Scientist: The target is a bacterial pyridoxamine 5'-phosphate oxidase: MAKNKVAVIAKAMKDLDICMMSTNGPRGAVNTRPMSNNRDVRYDGESFFFSYTNTRKVRDIKRSASVSLSFTGKSGTYFIVNGKARLIKDKNTWEQHWDESLNQWFPKGIDTPGIVLIAVQASGIKYWMNYKEGDIELDR

The starting minibinder is: SSFSAEELFLVKKKIKTIKKFVPVLFKQSKGKPQTFEFDNFTVKVWKENGKIILKVKLKDGRTYELEL

Structure prediction before any mutation:
Amino acid sequence: MAKNKVAVIAKAMKDLDICMMSTNGPRGAVNTRPMSNNRDVRYDGESFFFSYTNTRKVRDIKRSASVSLSFTGKSGTYFIVNGKARLIKDKNTWEQHWDESLNQWFPKGIDTPGIVLIAVQASGIKYWMNYKEGDIELDR
Amino acid sequence: SSFSAEELFLVKKKIKTIKKFVPVLFKQSKGKPQTFEFDNFTVKVWKENGKIILKVKLKDGRTYELEL
Repeated sequence: MAKNKVAVIAKAMKDLDICMMSTNGPRGAVNTRPMSNNRDVRYDGESFFFSYTNTRKVRDIKRSASVSLSFTGKSGTYFIVNGKARLIKDKNTWEQHWDESLNQWFPKGIDTPGIVLIAVQASGIKYWMNYKEGDIELDR
Repeated sequence: SSFSAEELFLVKKKIKTIKKFVPVLFKQSKGKPQTFEFDNFTVKVWKENGKIILKVKLKDGRTYELEL
């Protein structure tokens, strides 16, 4: 049942270029910024984002790994992915996720100093789509 | 206190993006304040008395408050 619902979410995500990543700041603050959704990879419960290390989002994640990814689609379709972020510094893993379109944000490509890969593993997805709402709980 | 034409265009574009995401963000947060981070400014967004309030803060310290 959960696999079937994740497949529906994955299909809807293929149409969405951006999401909003919300991270936890000091004293309960919520900090939010747009992130590029990689539409070339079918969503399986984990999302990957490259970032500069010296950013508020990375500082927030180091303080608290809990993050949310919010998606807005057509006709009242919405998702919220709640999960935990990991900061990946392994260049072999970066190569598996690198796309040449990222060169516009990272001047020396994958060799740009100060890169980190953020992996967000979903623990749950709240959705509003097809005039229905529900929750998907994902196993660890 | 006037925006440049470039600043105004960029701020309006990001507010339009925030408006697109407000329904999903507030389904979970119940209107708790959030700060949106963009390259050249931030926008704090919260719900107050059933209304959605935005406070734009530019890098030079100028601020604007508006109702969505």

Colleague: Nothing here has been assayed; every structure and every effect on binding is a model's prediction.

Scientist: Is F21->A in the binder predicted to be deleterious to binding?

Colleague: Yes, severely. F21, in the binder's first helix, rests against the target's I18, C19, M20, S70, F71 and T72. With alanine, the design has no reliable docking position. A methyl group presumably cannot replace a ring that covers this partly hydrophobic patch.

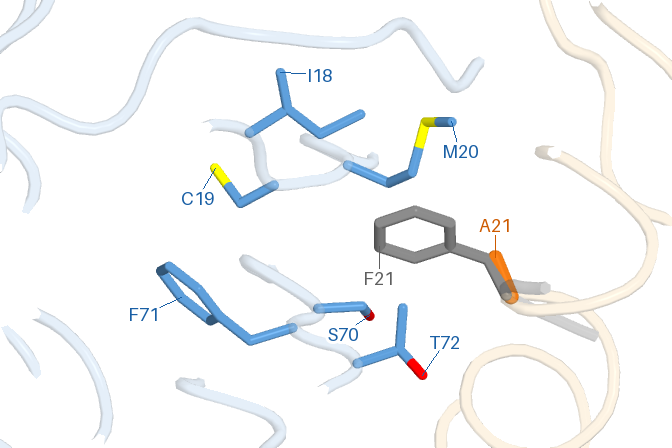
F21->A overlaid on the parent's pose near target I18, M20 and F71, with the old side chain gray, the new one orange and target residues blue. Here and below, any dashes link polar atoms that lie close in one sampled model; some don't hold up in repeat predictions, and the text doesn't count them.

Scientist: True or false: the E37->L design would outperform the parent sequence.

Colleague: False, the two are predicted to tie. E37, in the binder's first strand, forms salt bridges with target R33 and R56. Leucine gives these up but touches target N31 and R56 and keeps the backbone hydrogen bonding to T32. The charge seems dispensable, perhaps because nonpolar contact compensates.

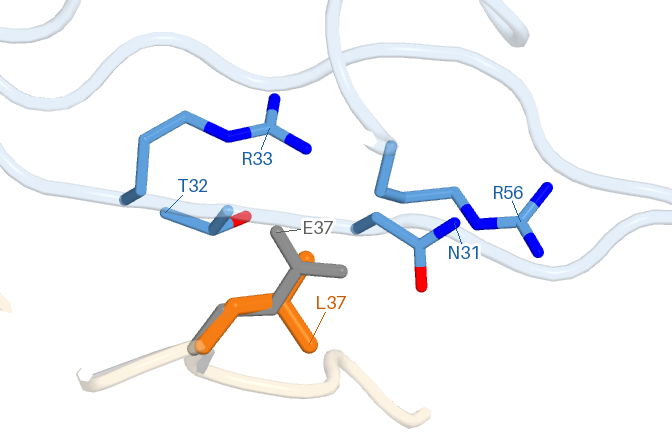
E37->L with target N31, T32, R33 and R56.

Scientist: Evaluate how Q28->I affects the binder.

Colleague: It probably matches the parent sequence. This helix glutamine touches target I80 and hydrogen-bonds to N82; isoleucine keeps only the I80 contact. Elsewhere, binder V24 and S29 pick up target W128 and V30, while binder F21 and L25 lose I18 and S70. The gains and losses may cancel.

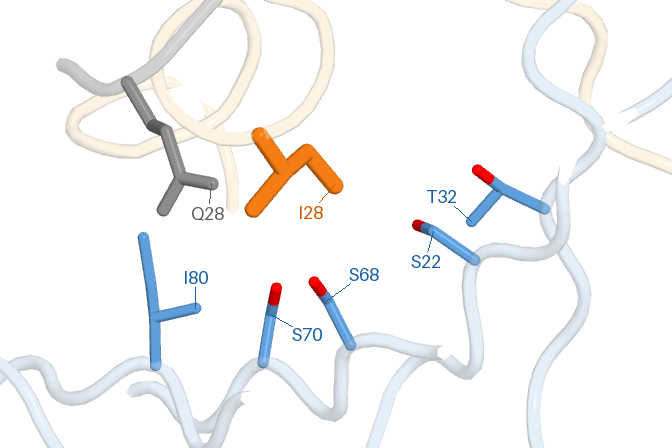
Q28->I near target S68, S70 and I80, with the old binder overlaid on the new pose.

Scientist: How would binding shift if the binder took on K20->Y?

Colleague: It would likely weaken sharply. K20, in the first helix, lies against target T72 and shares a backbone hydrogen bond with it. With tyrosine, the binder's placement becomes uncertain. A rigid ring may not fit where the flexible lysine does, though that is only an inference.

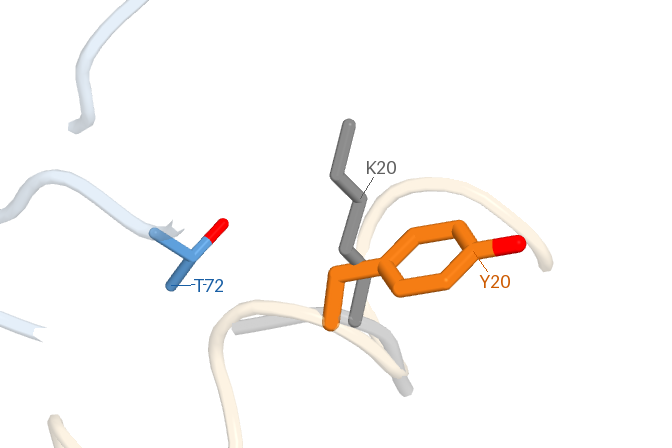
K20->Y beside target T72.

Scientist: Is V24->L deleterious?

Colleague: Yes, it is predicted to be. V24 sits on the helix against target S70, Y78 and I80. Leucine keeps the latter two and trades S70 for W128. Meanwhile, binder K20 loses its hydrogen bond to target T72, and binder F21 leaves I18 and C19. The longer side chain may lever the helix out of place.

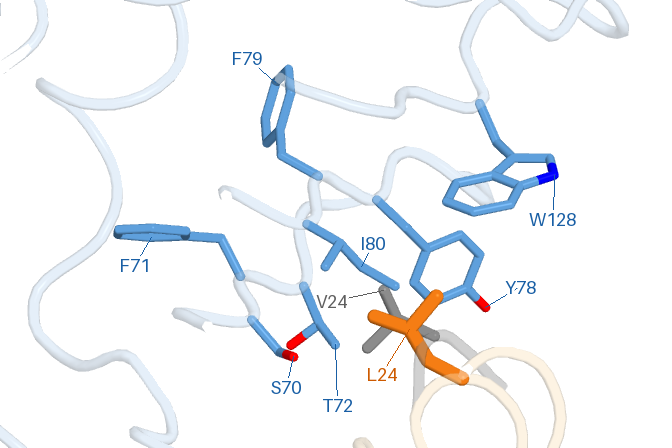
V24->L among target S70, Y78, I80 and W128.

Scientist: True or false: T42->D would outperform the parent sequence.

Colleague: True, according to the prediction, and this design becomes the parent sequence. T42, in the binder's second strand, has no lasting contact with the target, whereas aspartate forms a salt bridge with target R56. Pairing opposite charges may contribute, although a new contact alone does not establish the cause of a gain.

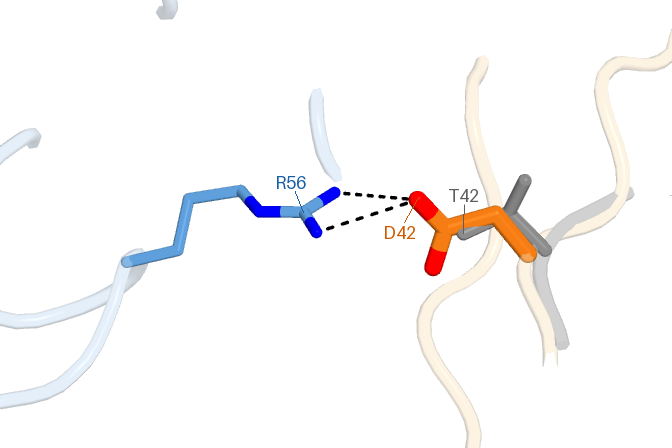
T42->D with target R56.

Scientist: Evaluate L25->F against that new parent sequence.

Colleague: It probably underperforms. In this parent, the helix residue L25 touches target M20, T32 and S70. Phenylalanine keeps M20 and T32 but loses S70. Both side chains are hydrophobic, so shape is the likelier issue, with branched leucine fitting better than a flat ring.

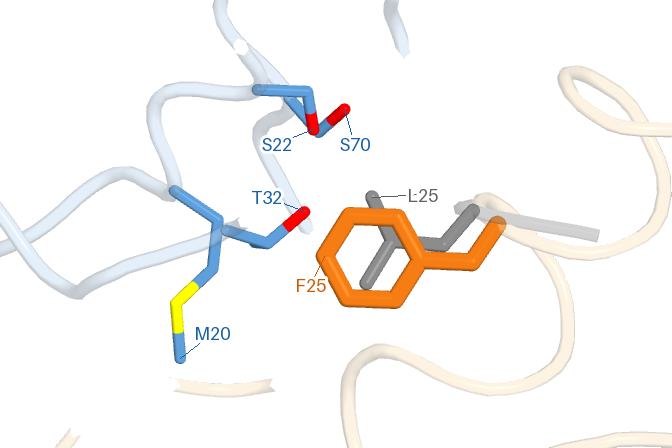
L25->F near target M20, T32 and S70.

Scientist: What would Q28->N do to binding?

Colleague: It would likely weaken it. Binder Q28 now hydrogen-bonds to target S68 and N82 and touches I80. Asparagine, one carbon shorter, retains only I80. Its amide may fall short of those partners, while lacking the nonpolar surface that perhaps let isoleucine break even.

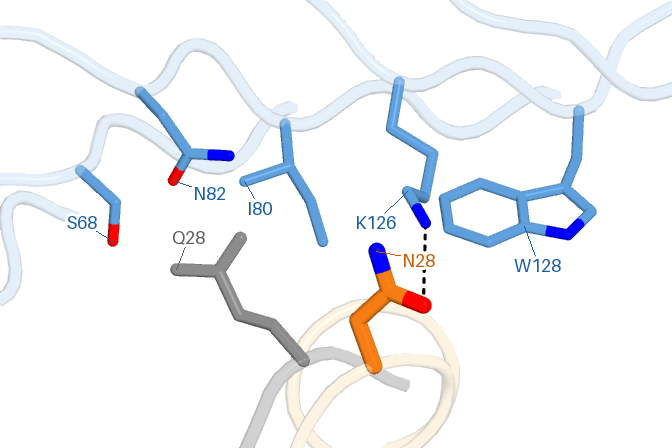
Q28->N near target S68, I80 and N82.

Scientist: Is D42->W deleterious?

Colleague: Yes, the predicted loss is large. Tryptophan only grazes target R56, the aspartate's salt bridge partner, and binder K20 loses its backbone hydrogen bond to target T72. That second change suggests that the bulky ring disturbs how the binder sits, beyond simply removing a charge.

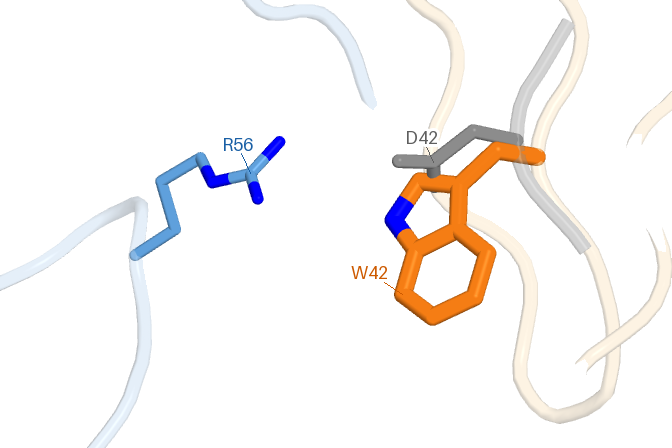
D42->W beside target R56.

Scientist: True or false: Q34->F would bind better than the parent sequence.

Colleague: True, it is predicted to, and it joins D42 in the parent sequence. Q34, in the binder's first strand, touches target V30 and hydrogen-bonds to T32. Phenylalanine drops the hydrogen bond but stays against V30, plausibly a better partner for that hydrophobic valine. Binder Q28 also gains close contact with target S68, while binder F21 and F38 lose S70 and P34.

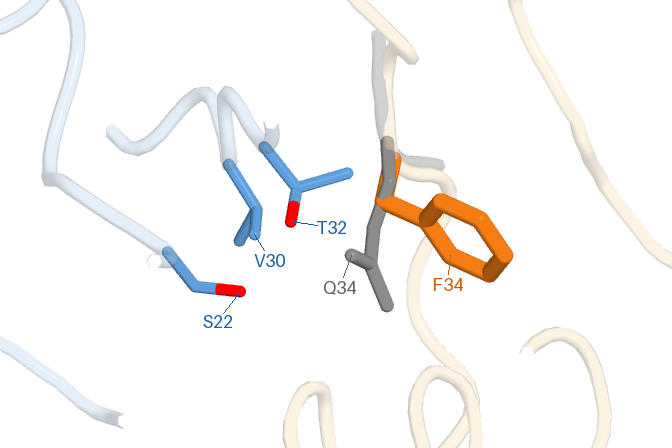
Q34->F with target S22, V30 and T32.

Scientist: Evaluate the substitution F36->Y.

Colleague: It probably matches the parent sequence. F36, on the same strand, lies against target M20 and T32; tyrosine keeps both and adds P34. Binder Q28 and F34 gain target S22 and T32, respectively, while binder F21 loses F71. The site seems to accommodate a hydroxyl without rewarding it.

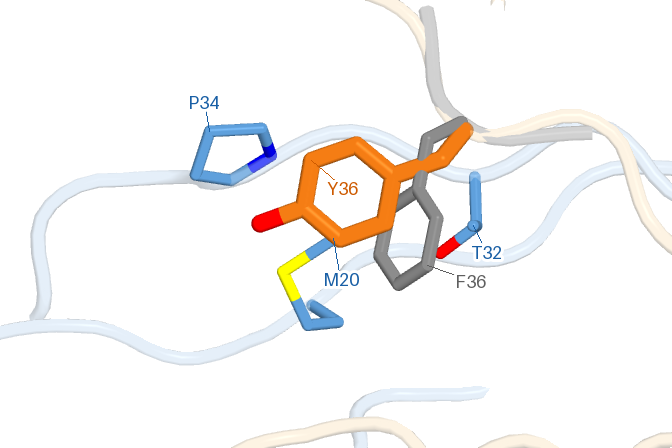
F36->Y against target M20, T32 and P34.

Scientist: How would binding shift with F21->L?

Colleague: It would likely weaken greatly. The parent's ring contacts target I18, C19, M20, F71 and T72, but the leucine design has no dependable binding pose. Together with the alanine result, this suggests that hydrophobicity is not enough and the patch needs the ring's size or flatness.

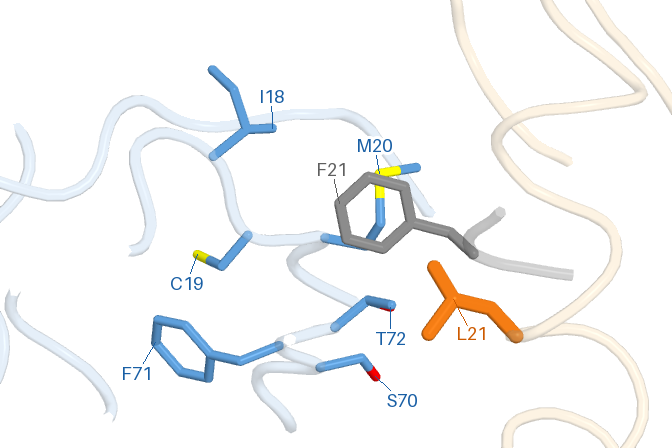
F21->L near target I18, C19, M20, F71 and T72.

Scientist: Is F36->Q deleterious?

Colleague: Yes, strongly so in the prediction. Glutamine still reaches target M20 and T32, and binder Q28 and F34 even gain S22 and T32, so the contacts alone do not explain it. Since tyrosine is tolerated, an aromatic face probably suits the target's methionine better than a flexible, polar amide does.

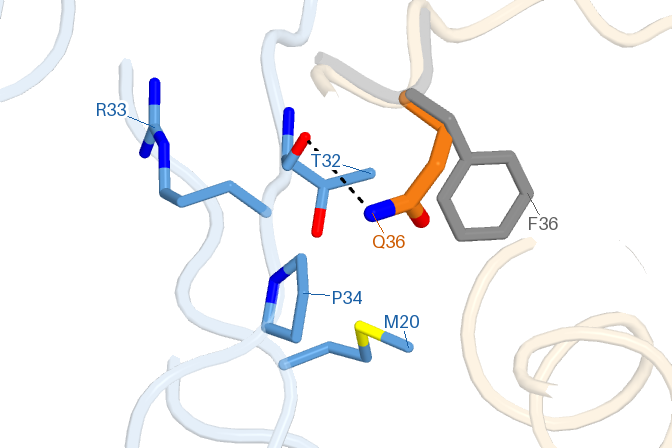
F36->Q near target M20, T32, R33 and P34.

Scientist: True or false: D42->A would outperform the parent sequence.

Colleague: False, a tie is predicted, and aspartate stays. Alanine loses the salt bridge to target R56 and makes no persistent contact of its own, while binder F38 regains target P34. So the bridge is not essential in this parent, and it may not explain the earlier gain over threonine. Small size may matter more than charge.

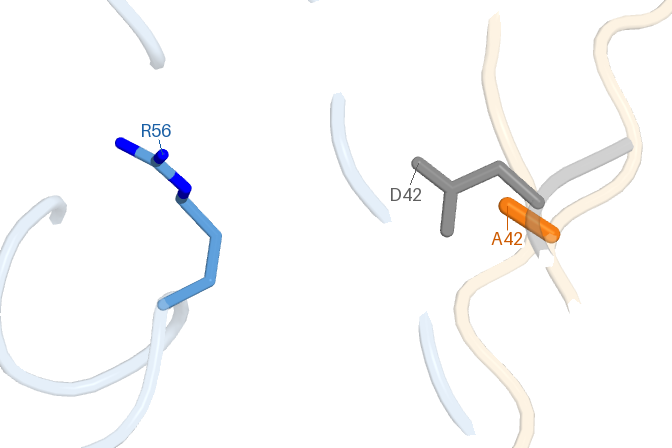
D42->A beside target R56.

Scientist: Evaluate T35->W.

Colleague: It probably underperforms the parent sequence by a wide margin. The backbone of binder T35 pairs with target V30 and T32, and tryptophan preserves those hydrogen bonds, leaving the loss unexplained by contacts. Threonine's beta-branched side chain favors strands, and a large indole might crowd the junction, but both ideas are conjecture.

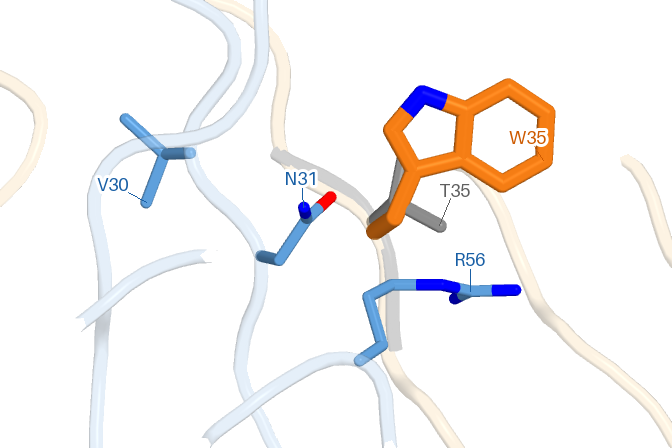
T35->W near target V30, N31 and R56.

Scientist: How would binding shift if the binder's K57 took on the substitution K57->T?

Colleague: It would probably strengthen, and the substitution is kept. Neither lysine nor threonine at this position in the binder's third strand touches the target consistently. The only contact change is that binder F38 returns to target P34, as it did in a design that merely tied. Threonine might steady the binder's sheet, but the contacts offer no clear cause.

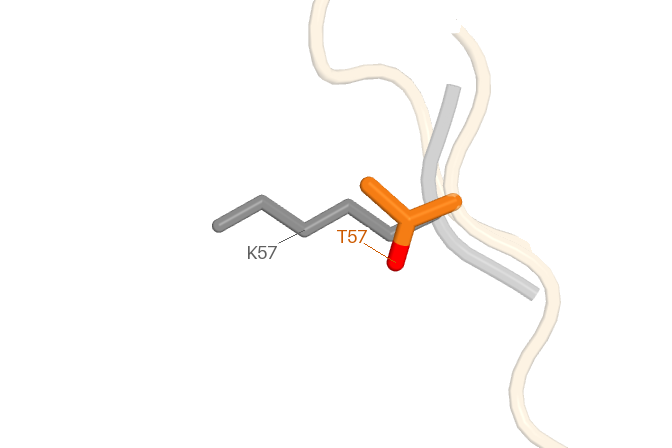
K57->T in the binder, with no target residue close enough to be drawn.

Scientist: Which design is best overall?

Colleague: The one carrying Q34->F + T42->D + K57->T. It is predicted to bind far better than the starting design, with a confidently modelled interface. Its sequence is: SSFSAEELFLVKKKIKTIKKFVPVLFKQSKGKPFTFEFDNFDVKVWKENGKIILKVTLKDGRTYELEL

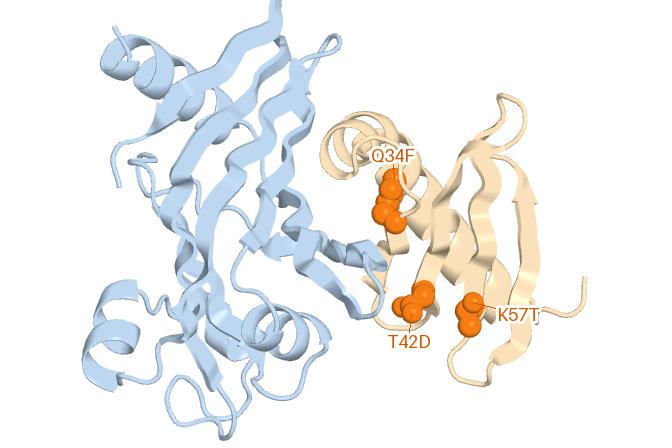
The final complex, with the target pale blue, the binder pale orange and the side chains that differ from the start as orange spheres.

Scientist: What does this target want from a binder?

Colleague: The predictions favor a closely fitted helix alongside a strand that pairs with the target's backbone. On the binder's helix, they favor phenylalanine at 21 against target I18, M20 and F71, valine at 24 against Y78 and I80, leucine at 25 against M20 and T32, and lysine over tyrosine at 20. Position 28 accepts glutamine or isoleucine near target I80, but asparagine does worse.

On the binder's first strand, T35 and E37 supply the backbone pairing with target V30 and T32. The predictions favor phenylalanine at 34 beside target V30, and phenylalanine or tyrosine at 36 against M20. Binder E37 and D42 meet target R56, yet either charge can be removed singly at little predicted cost. Away from the interface, threonine is favored over lysine at binder position 57.

The predictions argue against replacing the rings at binder positions 21 and 36 with smaller, nonaromatic side chains, enlarging 24 or 25, and putting bulky aromatics at 20, 35 or 42.